The target is the phosphohistidine phosphatase SixA from the Terrabacteria group.

Target sequence: MRVYFLRHGKAEDRAEWQGRDADRPLTPEGEEIMRREAEALRAMGLAPDVIVTSPLARARRTAEIVADGLGLSGRLVEDDRLAPGFDLDRLEQVFASRAPGARTVLVVGHEPDFSETVSALIGGGDVVMKKGGLARVDVAAPAAGGGRLEWLLTPALLGGR

Starting nanobody, numbered sequentially along the chain: QVQLVESGGGSVQAGGSLRLSCAASGSINNFYVAGWFRQAPGKEREGVAALSLVTDSTYYANSVKGRFTVSLDNAKNTVYLQMNSLKPEDTALYYCAAGYYYGPRDLRESDYNYWGQGTQVTVSA

The two are predicted to dock like this:
Amino acid sequence: MRVYFLRHGKAEDRAEWQGRDADRPLTPEGEEIMRREAEALRAMGLAPDVIVTSPLARARRTAEIVADGLGLSGRLVEDDRLAPGFDLDRLEQVFASRAPGARTVLVVGHEPDFSETVSALIGGGDVVMKKGGLARVDVAAPAAGGGRLEWLLTPALLGGR
Amino acid sequence: QVQLVESGGGSVQAGGSLRLSCAASGSINNFYVAGWFRQAPGKEREGVAALSLVTDSTYYANSVKGRFTVSLDNAKNTVYLQMNSLKPEDTALYYCAAGYYYGPRDLRESDYNYWGQGTQVTVSA
């Protein structure tokens, strides 16, 4: 299975946010960067069979922008297993629940969960995922050492900024 | 630091009701989950109910579905567990918990970072 791990875009500063952290939104700059990234992903021909997002506002909005830019909004679903606390066990559960028989999956979520999960899939190493960063991992098994990192990209490299 | 303090425990006859309260000493806005666990004598602690602070959805162990209701009063910074149609097997020490790891549907202890001291519920036949 080809898996794309997308870290949510730039969000409002947690220290200045007054409400629930789950509701903390993308900044206007964060939204614009993700729109440019979605255009680049469309130009690359990225077309996941399913897009699964964390329900946190910043992740959901990132997923909405990307799905819309890809013309794939009908493939977007929420799954609360992608919220903070996500790991390899939850990845397996997400695949079984949301992506049965899928060849390509895009998941949208959070740090440090995504870098730790990618690291576990590839047998270790220090993986850095920036906000809006995107990793492609070819997953033979959702277990430690069960994947291969094909590439890891930042929004700057994707959108030319 | 956040401290959680349970109250409302006690003794009740089977078929009765109790309402547990869990007051937090600090804001729970940074948490993604709040919930209730229980430990009967000689048993491992088990999940009872959880409330997602992300989606506002609630989750229950099968043994309590339809009888127990978890809720939150944001203004009072307090989580509640309404327990109806109580049975002797509900006898346990009940703990309030909150966490910044998300996993309310799993009712997993490892998703909870802050724990109360517990309040005793005893249900007699």
């Amino acid at each position: 299975m080809r898996v794309y791990f997308l870290r949510h875009g730039k969000a409002e500063d947690r220290a200045e946010w007054q409400g629930r952290d789950a509701d903390r939104p993308l900044t206007p700059e964060g939204e614009e960067i993700m729109r440019r990234e979605a255009e680049a992903l469309r130009a690359m021909g990225l077309a996941p069979d399913v897009i699964v997002t964390s329900p946190l506002a910043r992740a959901r909005r990132t997923a909405e922008i990307v799905a819309d830019g890809l013309g794939l909004s009908g493939r977007l679903v929420e799954d609360d297993r992608l919220a903070p606390g996500f790991d390899l066990d939850r990845l397996e559960q997400v695949f079984a629940s949301r992506a049965p028989g899928a060849r390509t999956v895009l998941v949208v979520g959070h740090e440090p969960d995504f870098s730790e999960t990618v690291s576990a899939l590839i047998g270790g190493g220090d993986v850095v995922m920036k906000k809006g960063g995107l990793a492609r991992v070819d997953v033979a098994a959702p277990a430690a050492g069960g994947g291969r990192l094909e590439w890891l990209l930042t929004p700057a490299l994707l959108g030319g900024r | 630091q956040v401290q959680l303090v349970e109250s409302g425990g006690g003794s009740v006859q089977a078929g009765g009701s109790l309402r547990l309260s869990c007051a937090a000493s600090g804001s729970i806005n940074n948490f993604y989950v709040a919930g209730w666990f229980r430990q009967a004598p000689g048993k491992e602690r088990e999940g009872v109910a959880a409330l997602s602070l992300v989606t506002d959805s609630t989750y229950y162990a099968n043994s309590v579905k339809g009888r127990f209701t978890v809720s939150l009063d944001n203004a009072k910074n307090t989580v509640y567990l309404q327990m109806n149609s109580l049975k002797p097997e509900d006898t346990a020490l009940y703990y309030c918990a909150a966490g910044y790891y998300y996993g309310p549907r799993d009712l997993r202890e490892s998703d909870y970072n802050y724990w109360g001291q517990g309040t005793q519920v005893t249900v007699s036949a």

All structures and binding changes described here are computed predictions, not experimental observations.

The first candidate has glutamate in place of Asn29 in CDR1, and its predicted affinity is lower. Glutamate keeps the packing against the target's Gly19 and Arg20 and the backbone hydrogen bond to Asp21. No lost contact explains the decline, although the new negative charge may sit poorly near that aspartate.

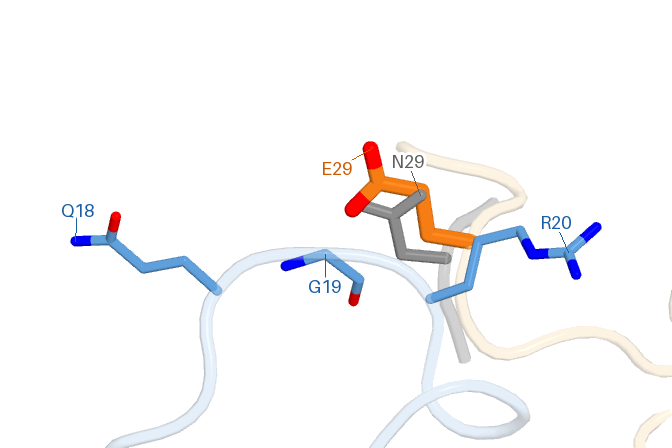
Glutamate in place of Asn29 near target Gly19 and Arg20, with the old side chain gray, the new one orange and target residues blue. In every panel, a dashed line is a polar contact in that particular model; the discussion ignores those that don't recur across predictions.

Phenylalanine in place of Val54 in CDR2 ranks far worse. Valine nestles against the target's Ala22, Pro55 and Leu56, whereas the model cannot place the phenylalanine candidate reliably. The ring is probably too large for this nonpolar patch.

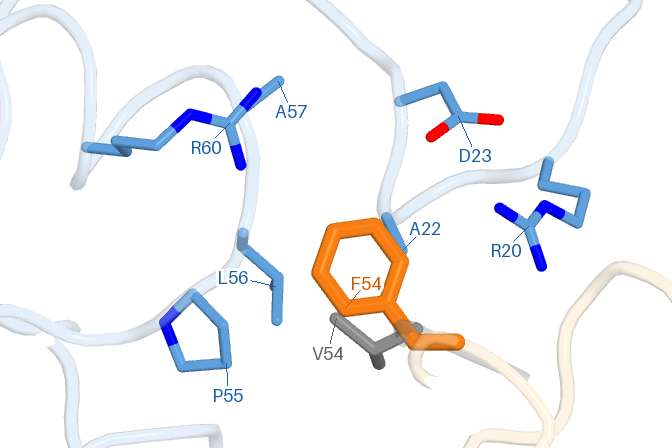
Phenylalanine in place of Val54 beside target Ala22, Pro55 and Leu56.

With serine in place of Asn29 and glutamate in place of Asp56 in CDR2, predicted binding is greatly reduced. Both original residues meet the target's Arg20, Asn29 by packing and Asp56 through a salt bridge. No dependable complex emerges despite the conserved charge, and either substitution could be responsible.

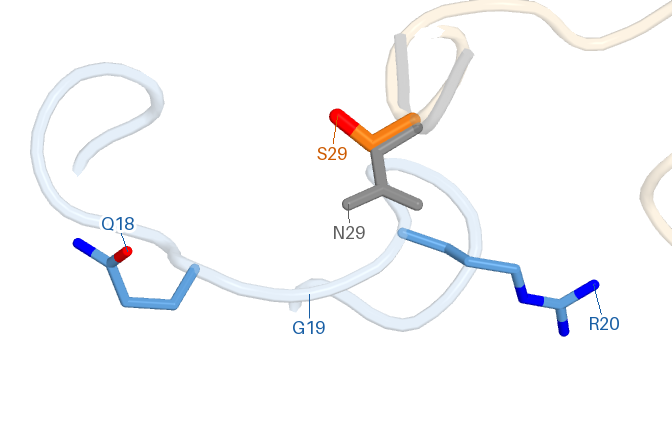
Serine in place of Asn29 near target Gln18, Gly19 and Arg20.

In CDR3, serine in place of Tyr102, alanine in place of Gly103 and serine in place of Pro104 give much higher predicted affinity. Ser102 retains tyrosine's contacts with the target's Ala83 and Pro84, and hydrogen-bonds to the backbone of Asp80. Ala103 and Ser104 only graze the surface. The binder's Thr55 and Arg108 gain hydrogen bonds to target Asp80 and Gly85 respectively, while its Arg105 loses a salt bridge to Asp80. Removing a bulky ring and a rigid proline may let the loop settle better, but the effects cannot be separated. This candidate becomes the template, the design on which further substitutions are made.

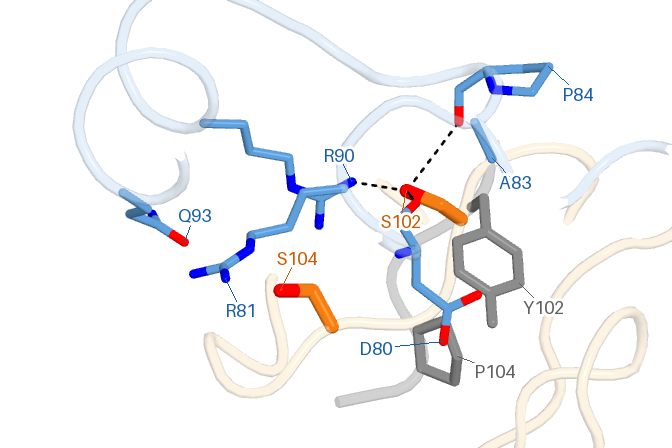
Serines in place of Tyr102 and Pro104 near target Asp80, Ala83, Pro84 and Arg90.

A candidate with arginine in place of Tyr32 in CDR1 and tryptophan in place of Tyr101 in CDR3 is far less likely to bind, by the model. Tyr32 hydrogen-bonds to the target's Asp21 and packs against Ala22, Leu56 and Pro84, while Tyr101 rests on Pro84 and Gly85. The binding arrangement becomes uncertain, perhaps because arginine replaces the ring poorly or tryptophan crowds the target loop.

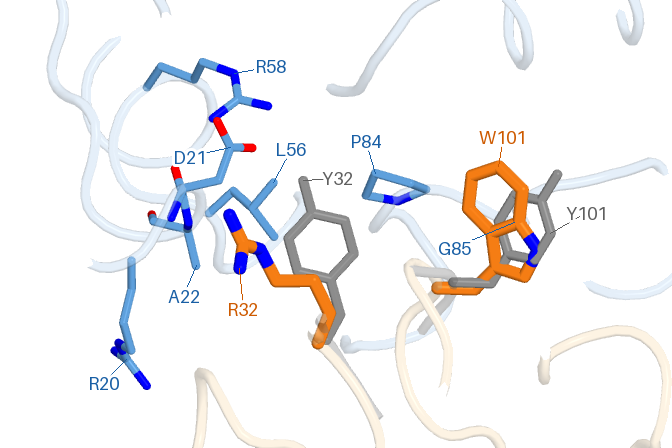
Arginine and tryptophan in place of Tyr32 and Tyr101, overlaid on the template's pose near target Asp21, Leu56 and Pro84.

Arginine in place of Ser57 in CDR2 improves predicted binding. Serine scarcely reaches the target's Asp80, but the long, positive arginine forms salt bridges with both Glu78 and Asp80. This charge pairing plausibly explains the gain, and Arg57 joins the template.

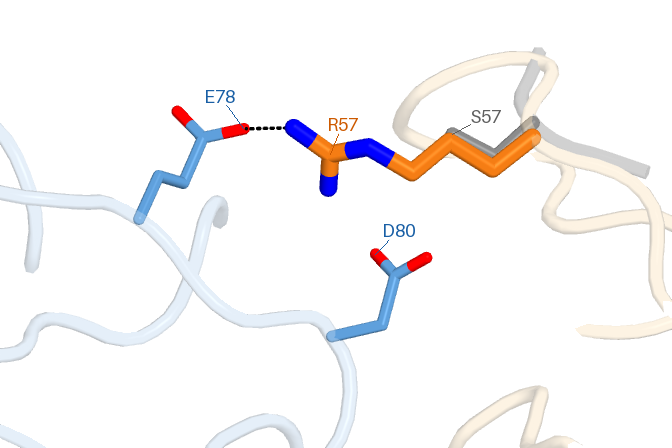
Arginine in place of Ser57 beside target Glu78 and Asp80.

Predicted affinity is much lower with methionine in place of Tyr32, alanine in place of Ser52 in CDR2 and tryptophan in place of Ser104. The model finds no convincing fit. Both serines had only marginal contacts, though tryptophan may need more room than is available. Methionine is nonpolar but cannot reproduce tyrosine's hydrogen bond to the target's Asp21.

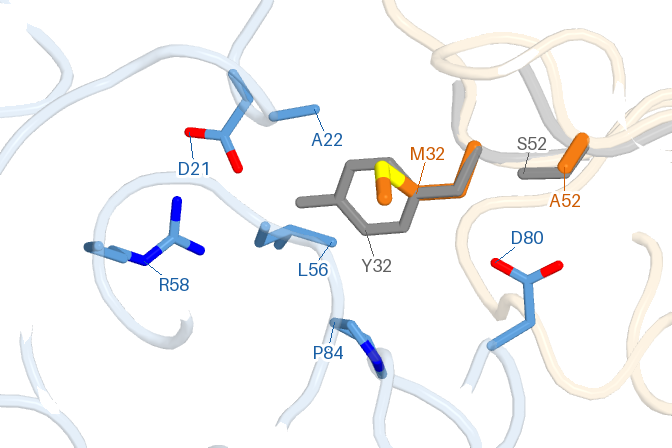
Methionine and alanine in place of Tyr32 and Ser52, overlaid on the template's pose near target Asp21, Leu56 and Asp80.

Aspartate in place of Tyr32, together with histidine in place of Thr55 in CDR2, ranks far worse. No reliable complex is predicted. Aspartate would bring like charge toward the target's Asp21, and histidine may not fit where threonine packs against Pro55 and bonds to Asp80. These results suggest that Tyr32 matters, but it is never changed alone.

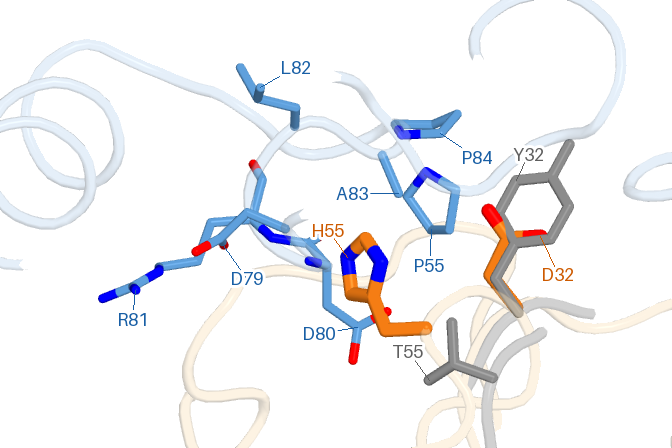
Aspartate and histidine in place of Tyr32 and Thr55, overlaid on the template's pose near target Pro55, Asp80 and Pro84.

Glycine in place of Tyr101 makes the nanobody more likely to bind, by the model. Most packing on the target's Pro84 and Gly85 disappears, and CDR1 loses contacts with Arg14, Gly19 and Asp21. However, the binder's Ser102 gains a hydrogen bond to target Arg90. Glycine's flexibility may help CDR3 seat itself, although the contacts alone do not account for the improvement. Gly101 is carried forward.

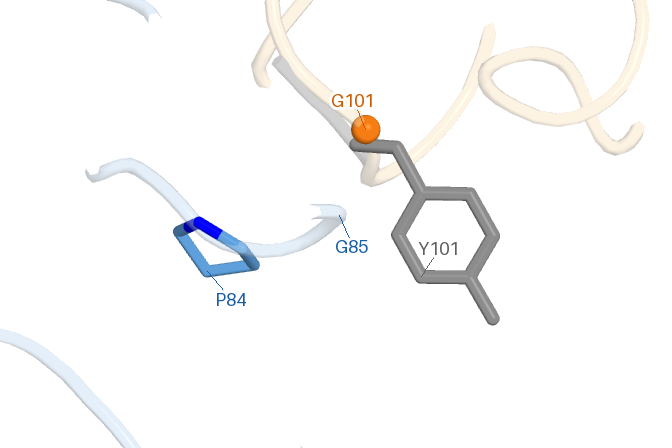
Glycine in place of Tyr101 beside target Pro84 and Gly85.

The next candidate has serine in place of Arg57, lysine in place of Tyr100 in CDR3 and proline in place of Ser104, and predicted binding is sharply reduced. The salt bridges to the target's Glu78 and Asp80 vanish, as do the hydrogen bonds from binder Thr55 and Arg108. Lys100 and Pro104 make only glancing contact, while CDR1 recovers its lost interactions. Given its earlier benefit, losing Arg57 probably contributes.

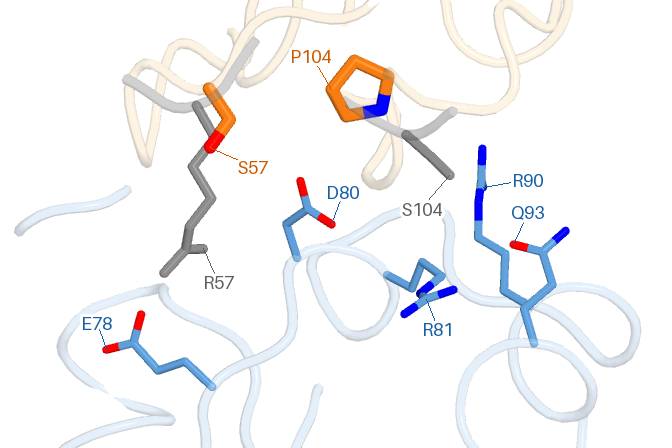
Serine and proline in place of Arg57 and Ser104 near target Glu78, Asp80 and Arg90.

Phenylalanine in place of Leu107 in CDR3 leaves predicted binding essentially unchanged. Neither side chain makes lasting contact with the target. The neighboring Arg108 merely trades its hydrogen bond to target Gly85 for a salt bridge with Asp89. The template keeps leucine.

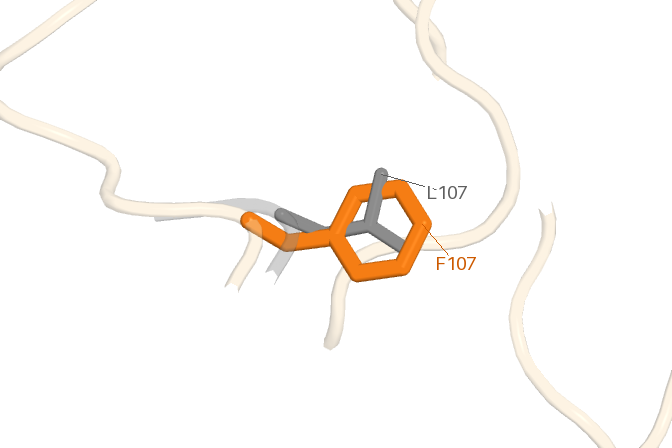
Phenylalanine in place of Leu107, with no target residue close enough to show.

With proline in place of Val54, predicted affinity is far lower. Proline still touches the target's Ala22 and Leu56 but loses Pro55, and new hydrogen bonds from binder Ser52 and Ser102 to target Asp80 do not compensate. Together with the phenylalanine result, this suggests that the patch needs valine's shape as well as its nonpolar character.

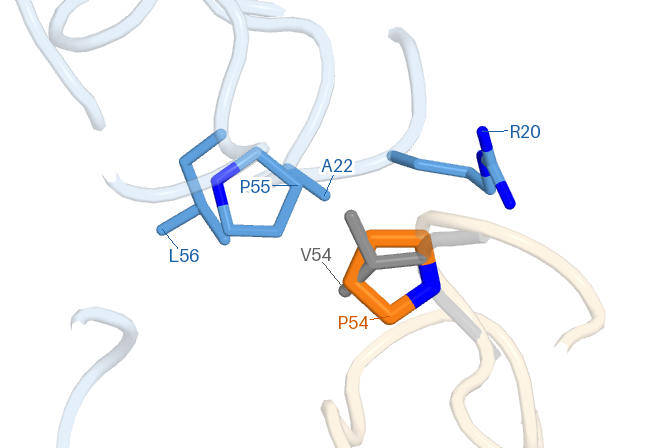
Proline in place of Val54 beside target Ala22, Pro55 and Leu56.

Valine in place of Ser52 and tyrosine in place of Ser102 produce a candidate that ranks much worse. Its position on the target is uncertain. Ser52 lay at the fringe of the target's Asp80, while Ser102 engaged Ala83, Pro84 and Arg90. The starting design accommodated Tyr102, so the altered loop may no longer accept it, or valine may crowd its surroundings.

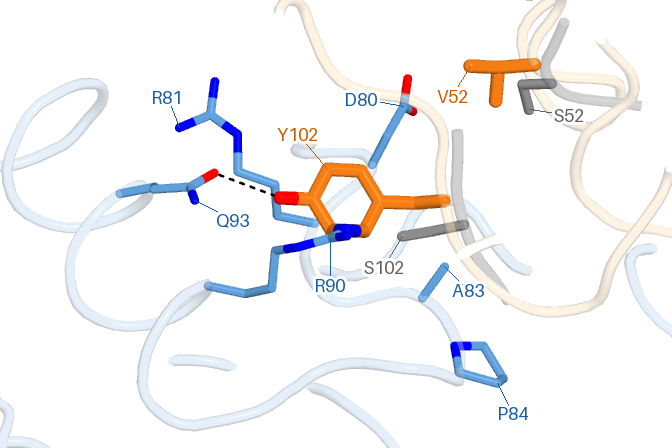
Valine and tyrosine in place of Ser52 and Ser102 near target Asp80, Ala83 and Arg90.

Predicted binding is improved by lysine in place of both Tyr100 and Ser110 in CDR3. Ser110 had no steady partner, whereas Lys110 forms a salt bridge with the target's Asp87. Lys100 exchanges a faint contact with target Pro84 for proximity to the like-charged Arg14. The binder's Asn29 also regains contacts, and its Ser104 packs against target Arg90. The salt bridge is a plausible cause, but neither lysine is tested alone. Both enter the template.

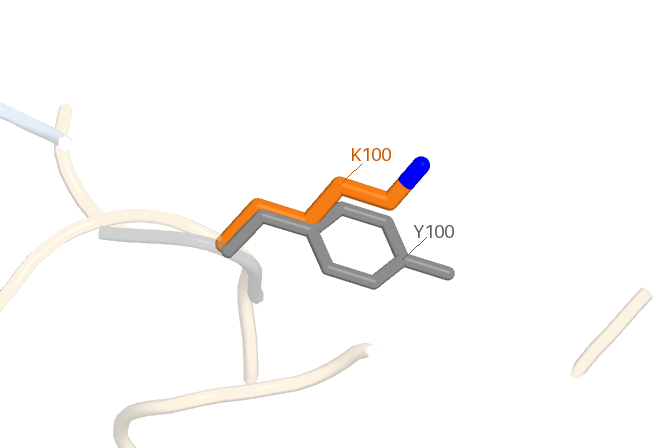
Lysine in place of Tyr100, with no target residue near enough to draw.

Isoleucine in place of both Ser104 and Asp106, with alanine in place of Arg108, leaves the nanobody much less likely to bind, by the model. In the template, Ser104 and Asp106 hydrogen-bond to the target's Gln93, Asp106 pairs with Arg90, and Arg108 binds Gly85 and Asp87. Nonpolar side chains cannot supply these bonds, which probably explains why no stable arrangement is found.

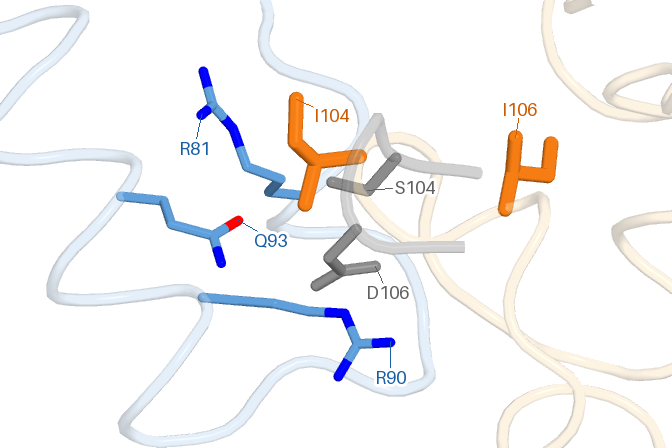
Isoleucines in place of Ser104 and Asp106 near target Arg81, Arg90 and Gln93.

The best design carries Arg57, Lys100, Gly101, Ser102, Ala103, Ser104 and Lys110. It ranks far better than the starting nanobody, and its interface is predicted with confidence.

Final sequence: QVQLVESGGGSVQAGGSLRLSCAASGSINNFYVAGWFRQAPGKEREGVAALSLVTDRTYYANSVKGRFTVSLDNAKNTVYLQMNSLKPEDTALYYCAAGKGSASRDLREKDYNYWGQGTQVTVSA

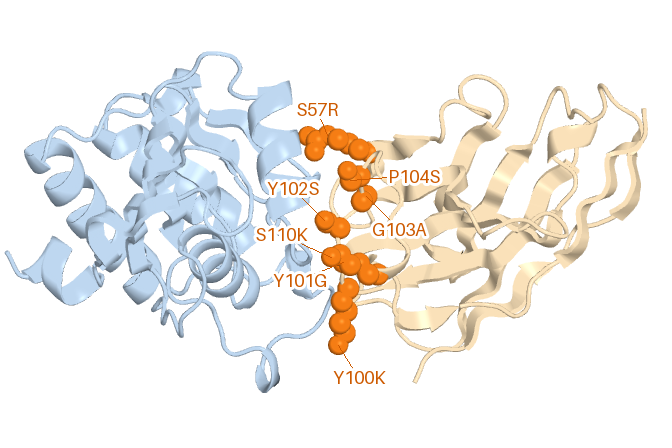
The final complex, with the target pale blue, the binder pale orange and substituted side chains as orange spheres.

Against SixA, the predictions favor a compact, branched valine at binder position 54 for the target's Ala22, Pro55 and Leu56. They support keeping Asn29 and, less directly, Tyr32 beside the target's Asp21. Charged target residues are best met with complementary partners: Arg57 for Glu78 and Asp80, Arg108 and Lys110 for Asp87, and Asp106 and Asp111 for Arg90. Binder Thr55 and Tyr59 add hydrogen bonds to target Asp80. Small residues are favored at binder positions 101 to 104, with serine hydroxyls reaching the target's Arg90 and Gln93. The predictions argue against phenylalanine or proline at 54, glutamate at 29, and combinations that add bulk to this CDR3 stretch or strip out the loop's polar contacts.